Mutating an antibody against a Stage 0 sporulation protein A homolog

A tryptophan on one of the target's helices is the only aromatic residue in a site otherwise made of charged, polar and aliphatic side chains. The target is a bacterial Stage 0 sporulation protein A homolog, possibly a single domain of it, and the binder is an antibody Fv. Every structure and change in binding described here is a computed prediction, not a measurement.

Target sequence: MENKTVLIVDDDEEIQKLLSVFIKKLGYRAETRTNAIRAKEWLSSNRPILMLIDIMLPDATGIELCQWLNSQEDLKNIPVIHMSALTDEIAQEDSLLSGARDFISKPFDFKILKKKIENLVKEER

Starting antibody: VH: QVQLVQSGAEVKKPGASVKVSCETSGYSLTESLTSWVRQAPGHGLEWMGWINPAFGRTNYAQKLQGRVTMTTDTSTSTAYMELRSLRSDDTAVYYCARSTYDDTYLAYWGQGTLVTVSS VL: DIQMTQSPSSVSASVGDRVTITCRASQGISKKLAWFQHKPGKAPKLLIYAASKLQSGVPSRFSGSGSGTDFTLTISSLQPEDFATYYCQQIKTYPRTFGQGTRLEIK

The tryptophan, W68, shares the helical part of the site with residues such as I37, R38, K40, E41 and E64. Loops supply D11, T34, N35 and the stretch from M56 to T61. Target residues have no prefix, while H: and L: mark the antibody's heavy and light chains, each numbered sequentially. Every variant is made from and compared with the parent, the best design up to that point.

1. H:D102S shortens and neutralizes a CDR-H3 aspartate that has backbone hydrogen bonds with T34 and N35. The predicted effect is strongly negative, and the parent stays. The variant cannot be placed reliably on the target. Serine could in principle keep backbone bonds, so the aspartate may also help shape the loop.

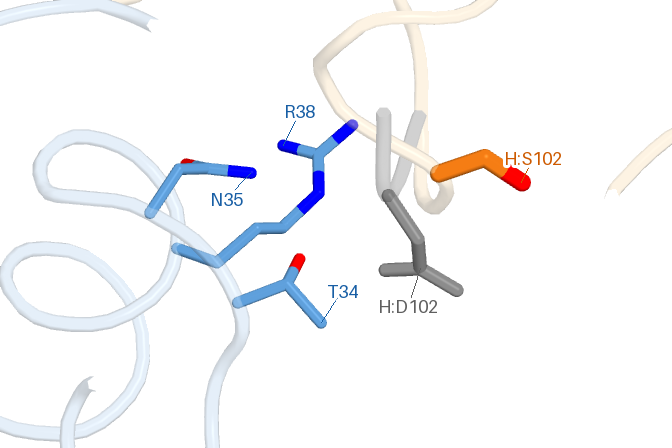
H:D102S near T34, N35 and R38, with the old side chain gray, the new one orange and target residues blue. Dashes in these pictures mark polar contacts in a single prediction; the discussion ignores those that don't recur across predictions.

2. H:T30R/H:A54T/L:R96S changes three peripheral residues: H:T30 grazes I37, H:A54 grazes I37 and K40, and L:R96 just reaches P58. The variant scores below the parent and is dropped. Its binding position is uncertain. The larger heavy-chain residues might crowd I37, but no single mutation can be blamed.

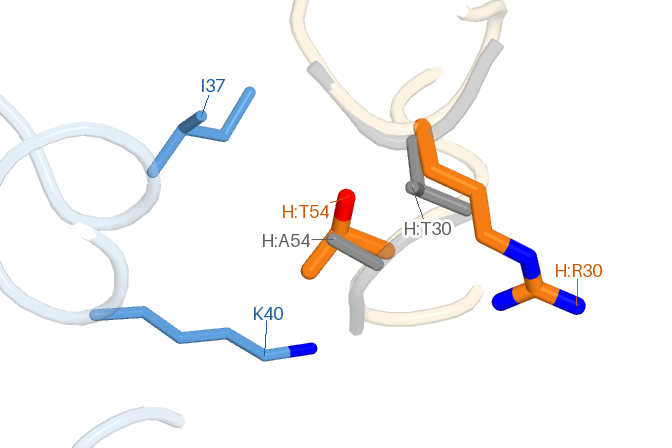
H:A54T and H:T30R beside I37 and K40.

3. H:T104Y puts an aromatic ring in place of a small CDR-H3 residue resting against P58. This is predicted to destabilize the complex severely, so threonine remains. No dependable model of the complex emerges. The likely difficulty is that the space beside the proline is too small for tyrosine.

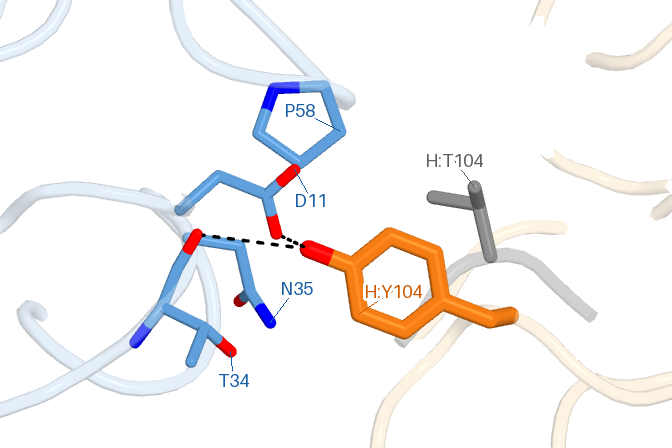
H:T104Y with D11, T34, N35 and P58.

4. L:K32G removes a CDR-L1 lysine that forms a salt bridge with D11 and a hydrogen bond to its backbone. The mutation is predicted to be harmful and is not kept. The new contacts cannot be assigned with confidence, but glycine has no side chain to offer D11, which probably accounts for the loss.

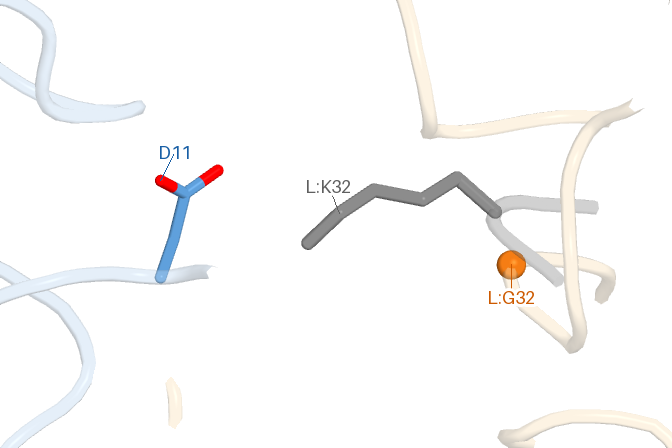
L:K32G opposite D11.

5. H:L33A trims a CDR-H1 leucine that lies against D59. The modelled interface deteriorates sharply, and the parent is retained. How the variant sits on the target is unclear. Even a charged residue such as D59 has carbon atoms to rest against, and alanine is probably too short to reach them.

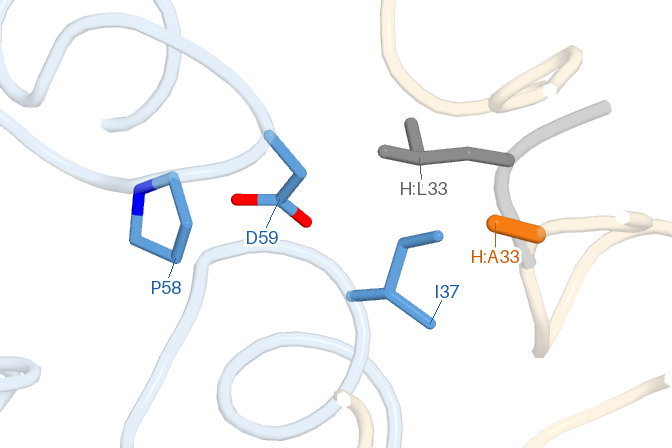
H:L33A near I37, P58 and D59.

6. H:N52Y enlarges a CDR-H2 asparagine that contacts I37 and hydrogen-bonds to the backbone of D59. The variant scores far below the parent and is discarded. It finds no convincing binding position. A compact amide can bond to a backbone at close quarters, whereas tyrosine probably neither fits nor puts its hydroxyl in the same place.

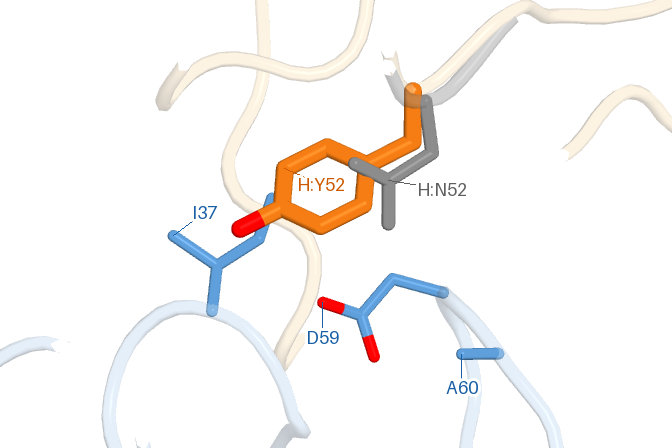
H:N52Y laid onto the earlier design's pose, with I37, D59 and A60.

7. H:Y101R replaces a CDR-H3 tyrosine that lies against R38 and E41, with a backbone hydrogen bond to R38 and a hydrogen bond to E41. The predicted effect is positive, and this variant becomes the parent. Arginine keeps the backbone bond and the packing with R38, and forms a salt bridge with E41. Elsewhere, L:R96 gains a hydrogen bond to the backbone of P58. The new charge pair plausibly outweighs the repulsion from nearby R38.

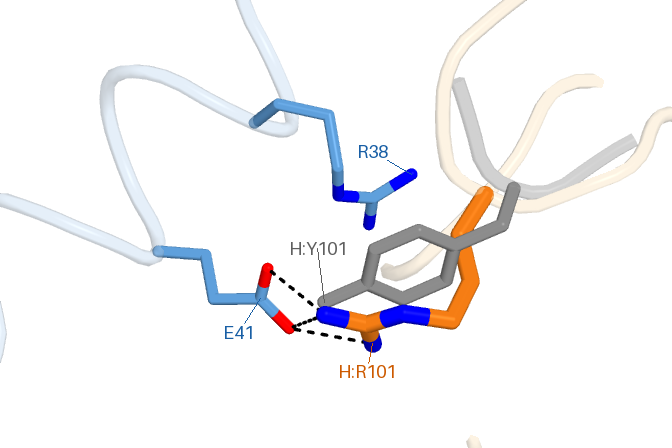
H:Y101R with R38 and E41.

8. H:E31I/H:F55M/H:D103S alters all three heavy-chain CDRs. H:E31 has a backbone hydrogen bond with R38, and H:D103 only brushes T34 and N35. H:F55 nestles among A36, I37, K40, A60, E64, L65 and W68. The combination is predicted to be very harmful and is set aside. The complex cannot be modelled reliably. Losing the well-surrounded ring is a natural suspect, although the variant also removes two negative charges and does not separate these effects.

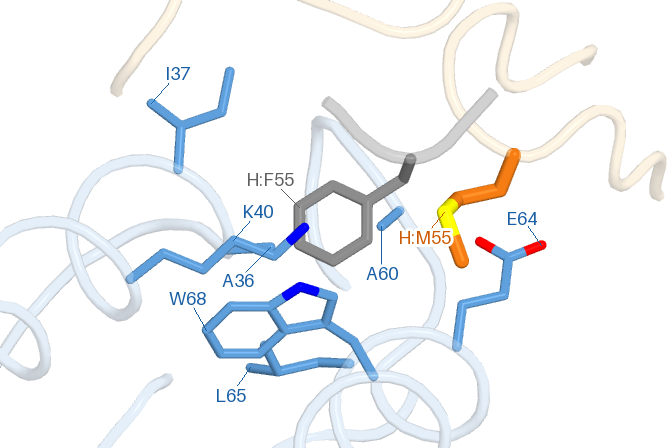
H:F55M among A36, I37, K40, A60, E64, L65 and W68.

9. L:R96M swaps the CDR-L3 arginine that now bonds to the backbone of P58 for an uncharged side chain. The change is predicted to be harmless but no help, so arginine stays. Methionine makes no lasting contact with the target. The hydrogen bond therefore seems to be worth little, which also makes it an unlikely explanation for the gain in variant 7.

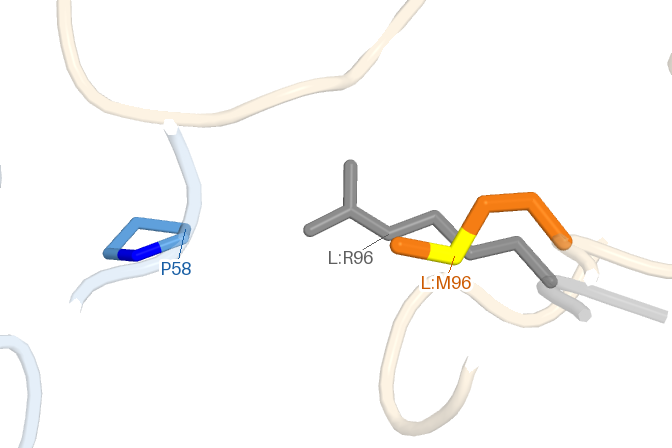
L:R96M beside P58.

10. H:T104R gives the threonine against P58 a long, positively charged replacement. The variant scores far below the parent, which is kept. Its placement on the target is unresolved. Arginine and tyrosine differ in chemistry but are both large, so size is the simplest explanation for the two results.

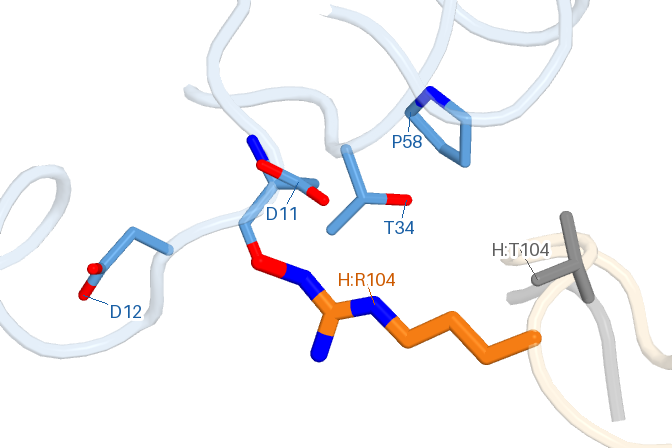
H:T104R with D11, D12, T34 and P58.

11. H:S32E/H:R57K/H:T104V changes a serine that scarcely meets I37, an arginine that lies along E64 and forms a salt bridge with it, and the threonine at P58. Together the mutations are predicted to stabilize the complex, and all three pass into the new parent. H:E32 makes a salt bridge with R38, H:K57 preserves the pairing with E64, and H:V104 still rests on P58. Valine is about the size of threonine, and its nonpolar surface should suit a proline ring. The added salt bridge may contribute too, but the credit belongs to the set.

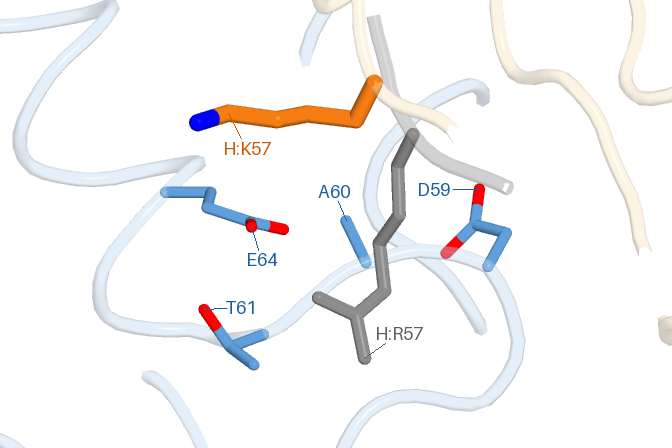
H:R57K with D59, A60, T61 and E64.

12. L:P95Q replaces a CDR-L3 proline that has no persistent contact with the target. The modelled interface improves, and the variant takes over as parent. Glutamine has no persistent contact either. However, its neighbour L:Y94 gains packing with M56 and a hydrogen bond to the backbone of L57, and H:K57 now lies against A60. The effect is probably indirect: without proline's backbone restriction, the loop may seat the tyrosine better.

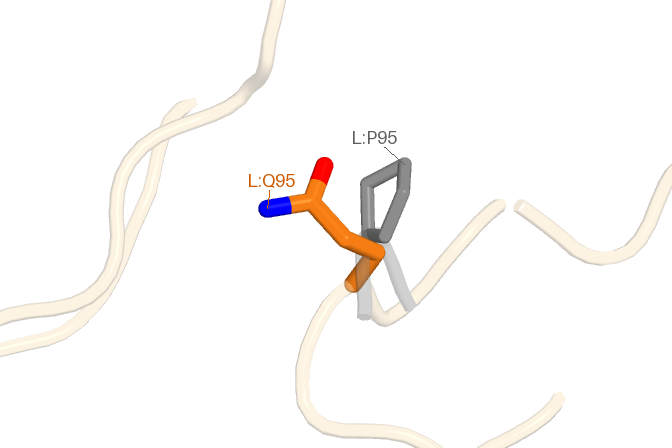
L:P95Q, with no target residue close enough to be drawn.

13. H:R101E/H:D102W/H:V104Y remodels CDR-H3. H:R101 pairs with E41, lies along R38 and has backbone hydrogen bonds with N35 and R38; H:D102 has one with T34; and H:V104 sits on P58. The predicted effect is heavily negative, and none of the mutations is kept. H:E101 retains only the backbone bond with R38, H:W102 hardly reaches T34, and H:E31 loses a salt bridge it has with K40 in the parent. H:Y104 does contact N35, P58 and D59, hydrogen-bonding to N35 and D59, so added contacts need not mean a better fit. Charge reversal near E41 and extra bulk in the loop could both be responsible.

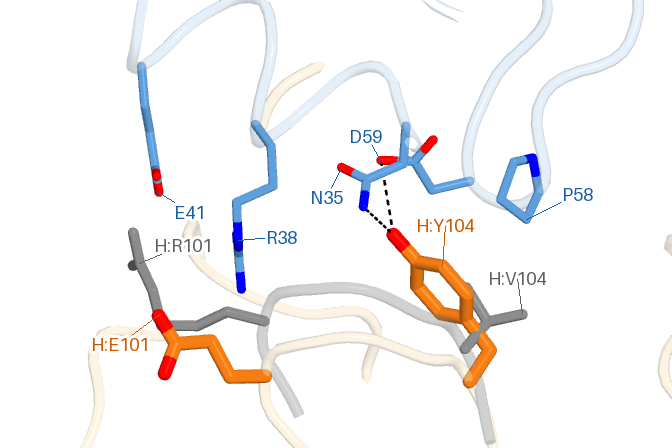
H:V104Y and H:R101E with N35, R38, E41, P58 and D59.

14. H:L33W enlarges the leucine that lies against D59. This is predicted to destabilize the complex greatly, and leucine stays. Tryptophan still contacts D59, while H:K57 loses touch with A60, a small change that hardly explains so large a drop. Since alanine also fares badly, the position seems to need a side chain of intermediate size.

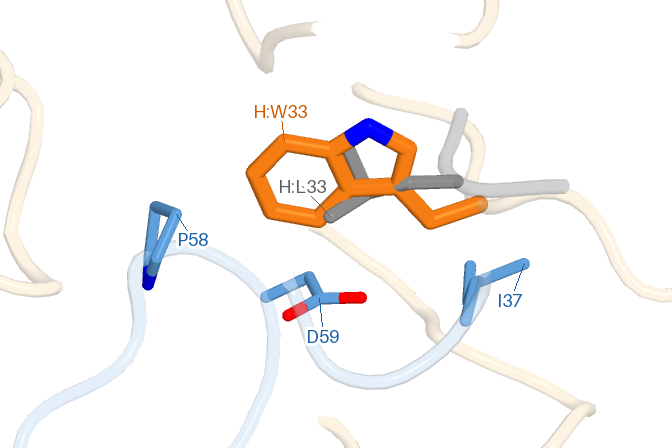
H:L33W near I37, P58 and D59.

15. H:F55I puts a branched aliphatic residue in place of the ring that contacts A36, I37, K40, A60, L65 and W68. The variant scores below the parent and is not adopted. Isoleucine keeps A36, A60, L65 and W68 and adds E64, but no longer reaches I37 or K40. A new hydrogen bond from H:N52 to D59 does not make up the difference. Hydrophobicity alone seems insufficient, as the broad ring spans this patch more fully.

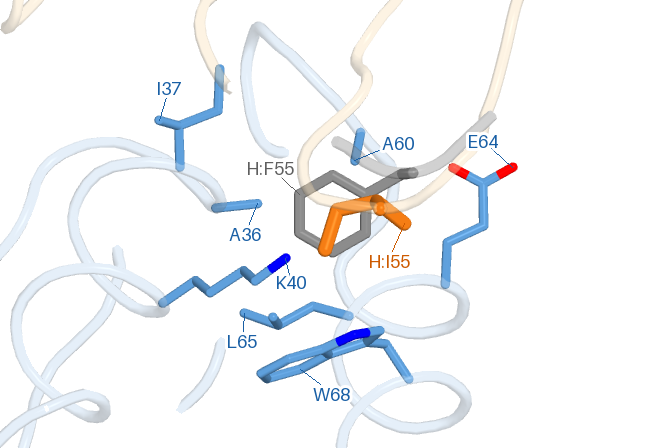
H:F55I among A36, I37, K40, A60, E64, L65 and W68.

16. L:Y94D replaces the tyrosine that lies against M56, P58 and T61 and hydrogen-bonds to the backbone of L57, A60 and T61. The modelled interface deteriorates, so tyrosine is retained. Aspartate keeps no regular contact with the target, and H:K57 again loses A60. The short, charged side chain probably lacks both the reach and the nonpolar surface this loop calls for.

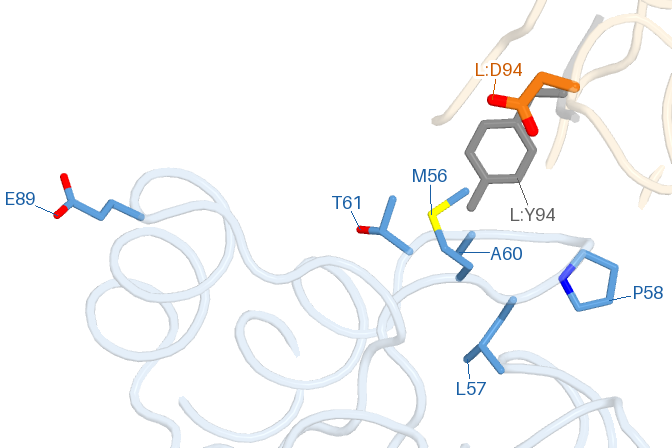
L:Y94D with M56, L57, P58, A60, T61 and E89.

17. H:E31D shortens the glutamate paired with K40 while keeping its charge. The variant scores about level with the parent, which stands. Aspartate loses the salt bridge and only skims I37. That bridge evidently adds little in the model, perhaps because water competes for both charges.

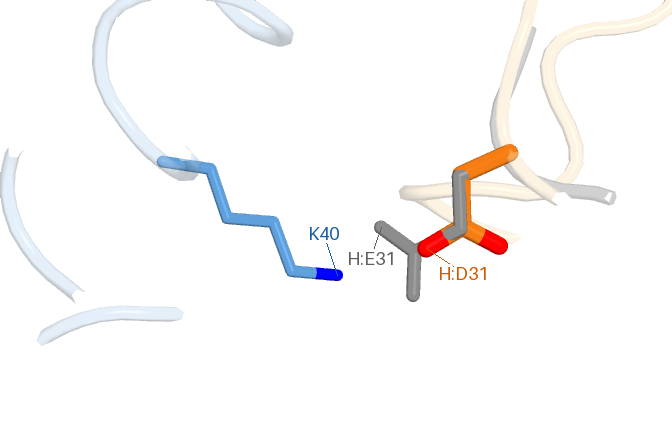
H:E31D near K40.

The best design overall is variant 12, which carries H:S32E/H:R57K/H:Y101R/H:T104V/L:P95Q. It scores far above the starting antibody, and its interface is modelled with confidence.

Final antibody: VH: QVQLVQSGAEVKKPGASVKVSCETSGYSLTEELTSWVRQAPGHGLEWMGWINPAFGKTNYAQKLQGRVTMTTDTSTSTAYMELRSLRSDDTAVYYCARSTRDDVYLAYWGQGTLVTVSS VL: DIQMTQSPSSVSASVGDRVTITCRASQGISKKLAWFQHKPGKAPKLLIYAASKLQSGVPSRFSGSGSGTDFTLTISSLQPEDFATYYCQQIKTYQRTFGQGTRLEIK

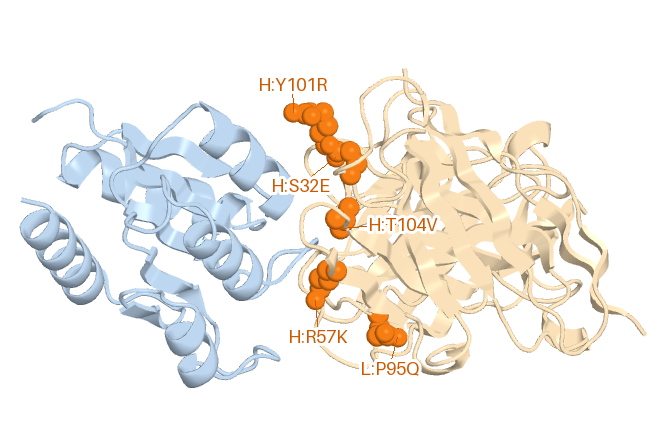
The whole final complex, with the target pale blue, the binder pale orange and the side chains that differ from the start as orange spheres.

The predictions favor a binder that fits closely around the target's M56 to T61 loop and fills the neighbouring patch at W68. That means phenylalanine at H:55, a medium-sized hydrophobic residue at H:33, a compact amide at H:52 and a small residue such as valine at H:104. Tyrosine suits L:94, supported by glutamine in place of proline at L:95, and aspartate is best kept at H:102.

Around this core, the predictions favor complementary charges: arginine at H:101 for E41 and lysine at L:32 for D11. Glutamate at H:32 for R38 and a positive residue at H:57 for E64 fit the pattern, though neither is tested alone. The contacts of H:31 and L:96 appear dispensable. The changes to avoid are bulky side chains at H:33, H:52 and H:104, and smaller ones at H:33, H:55, H:102, L:32 and L:94.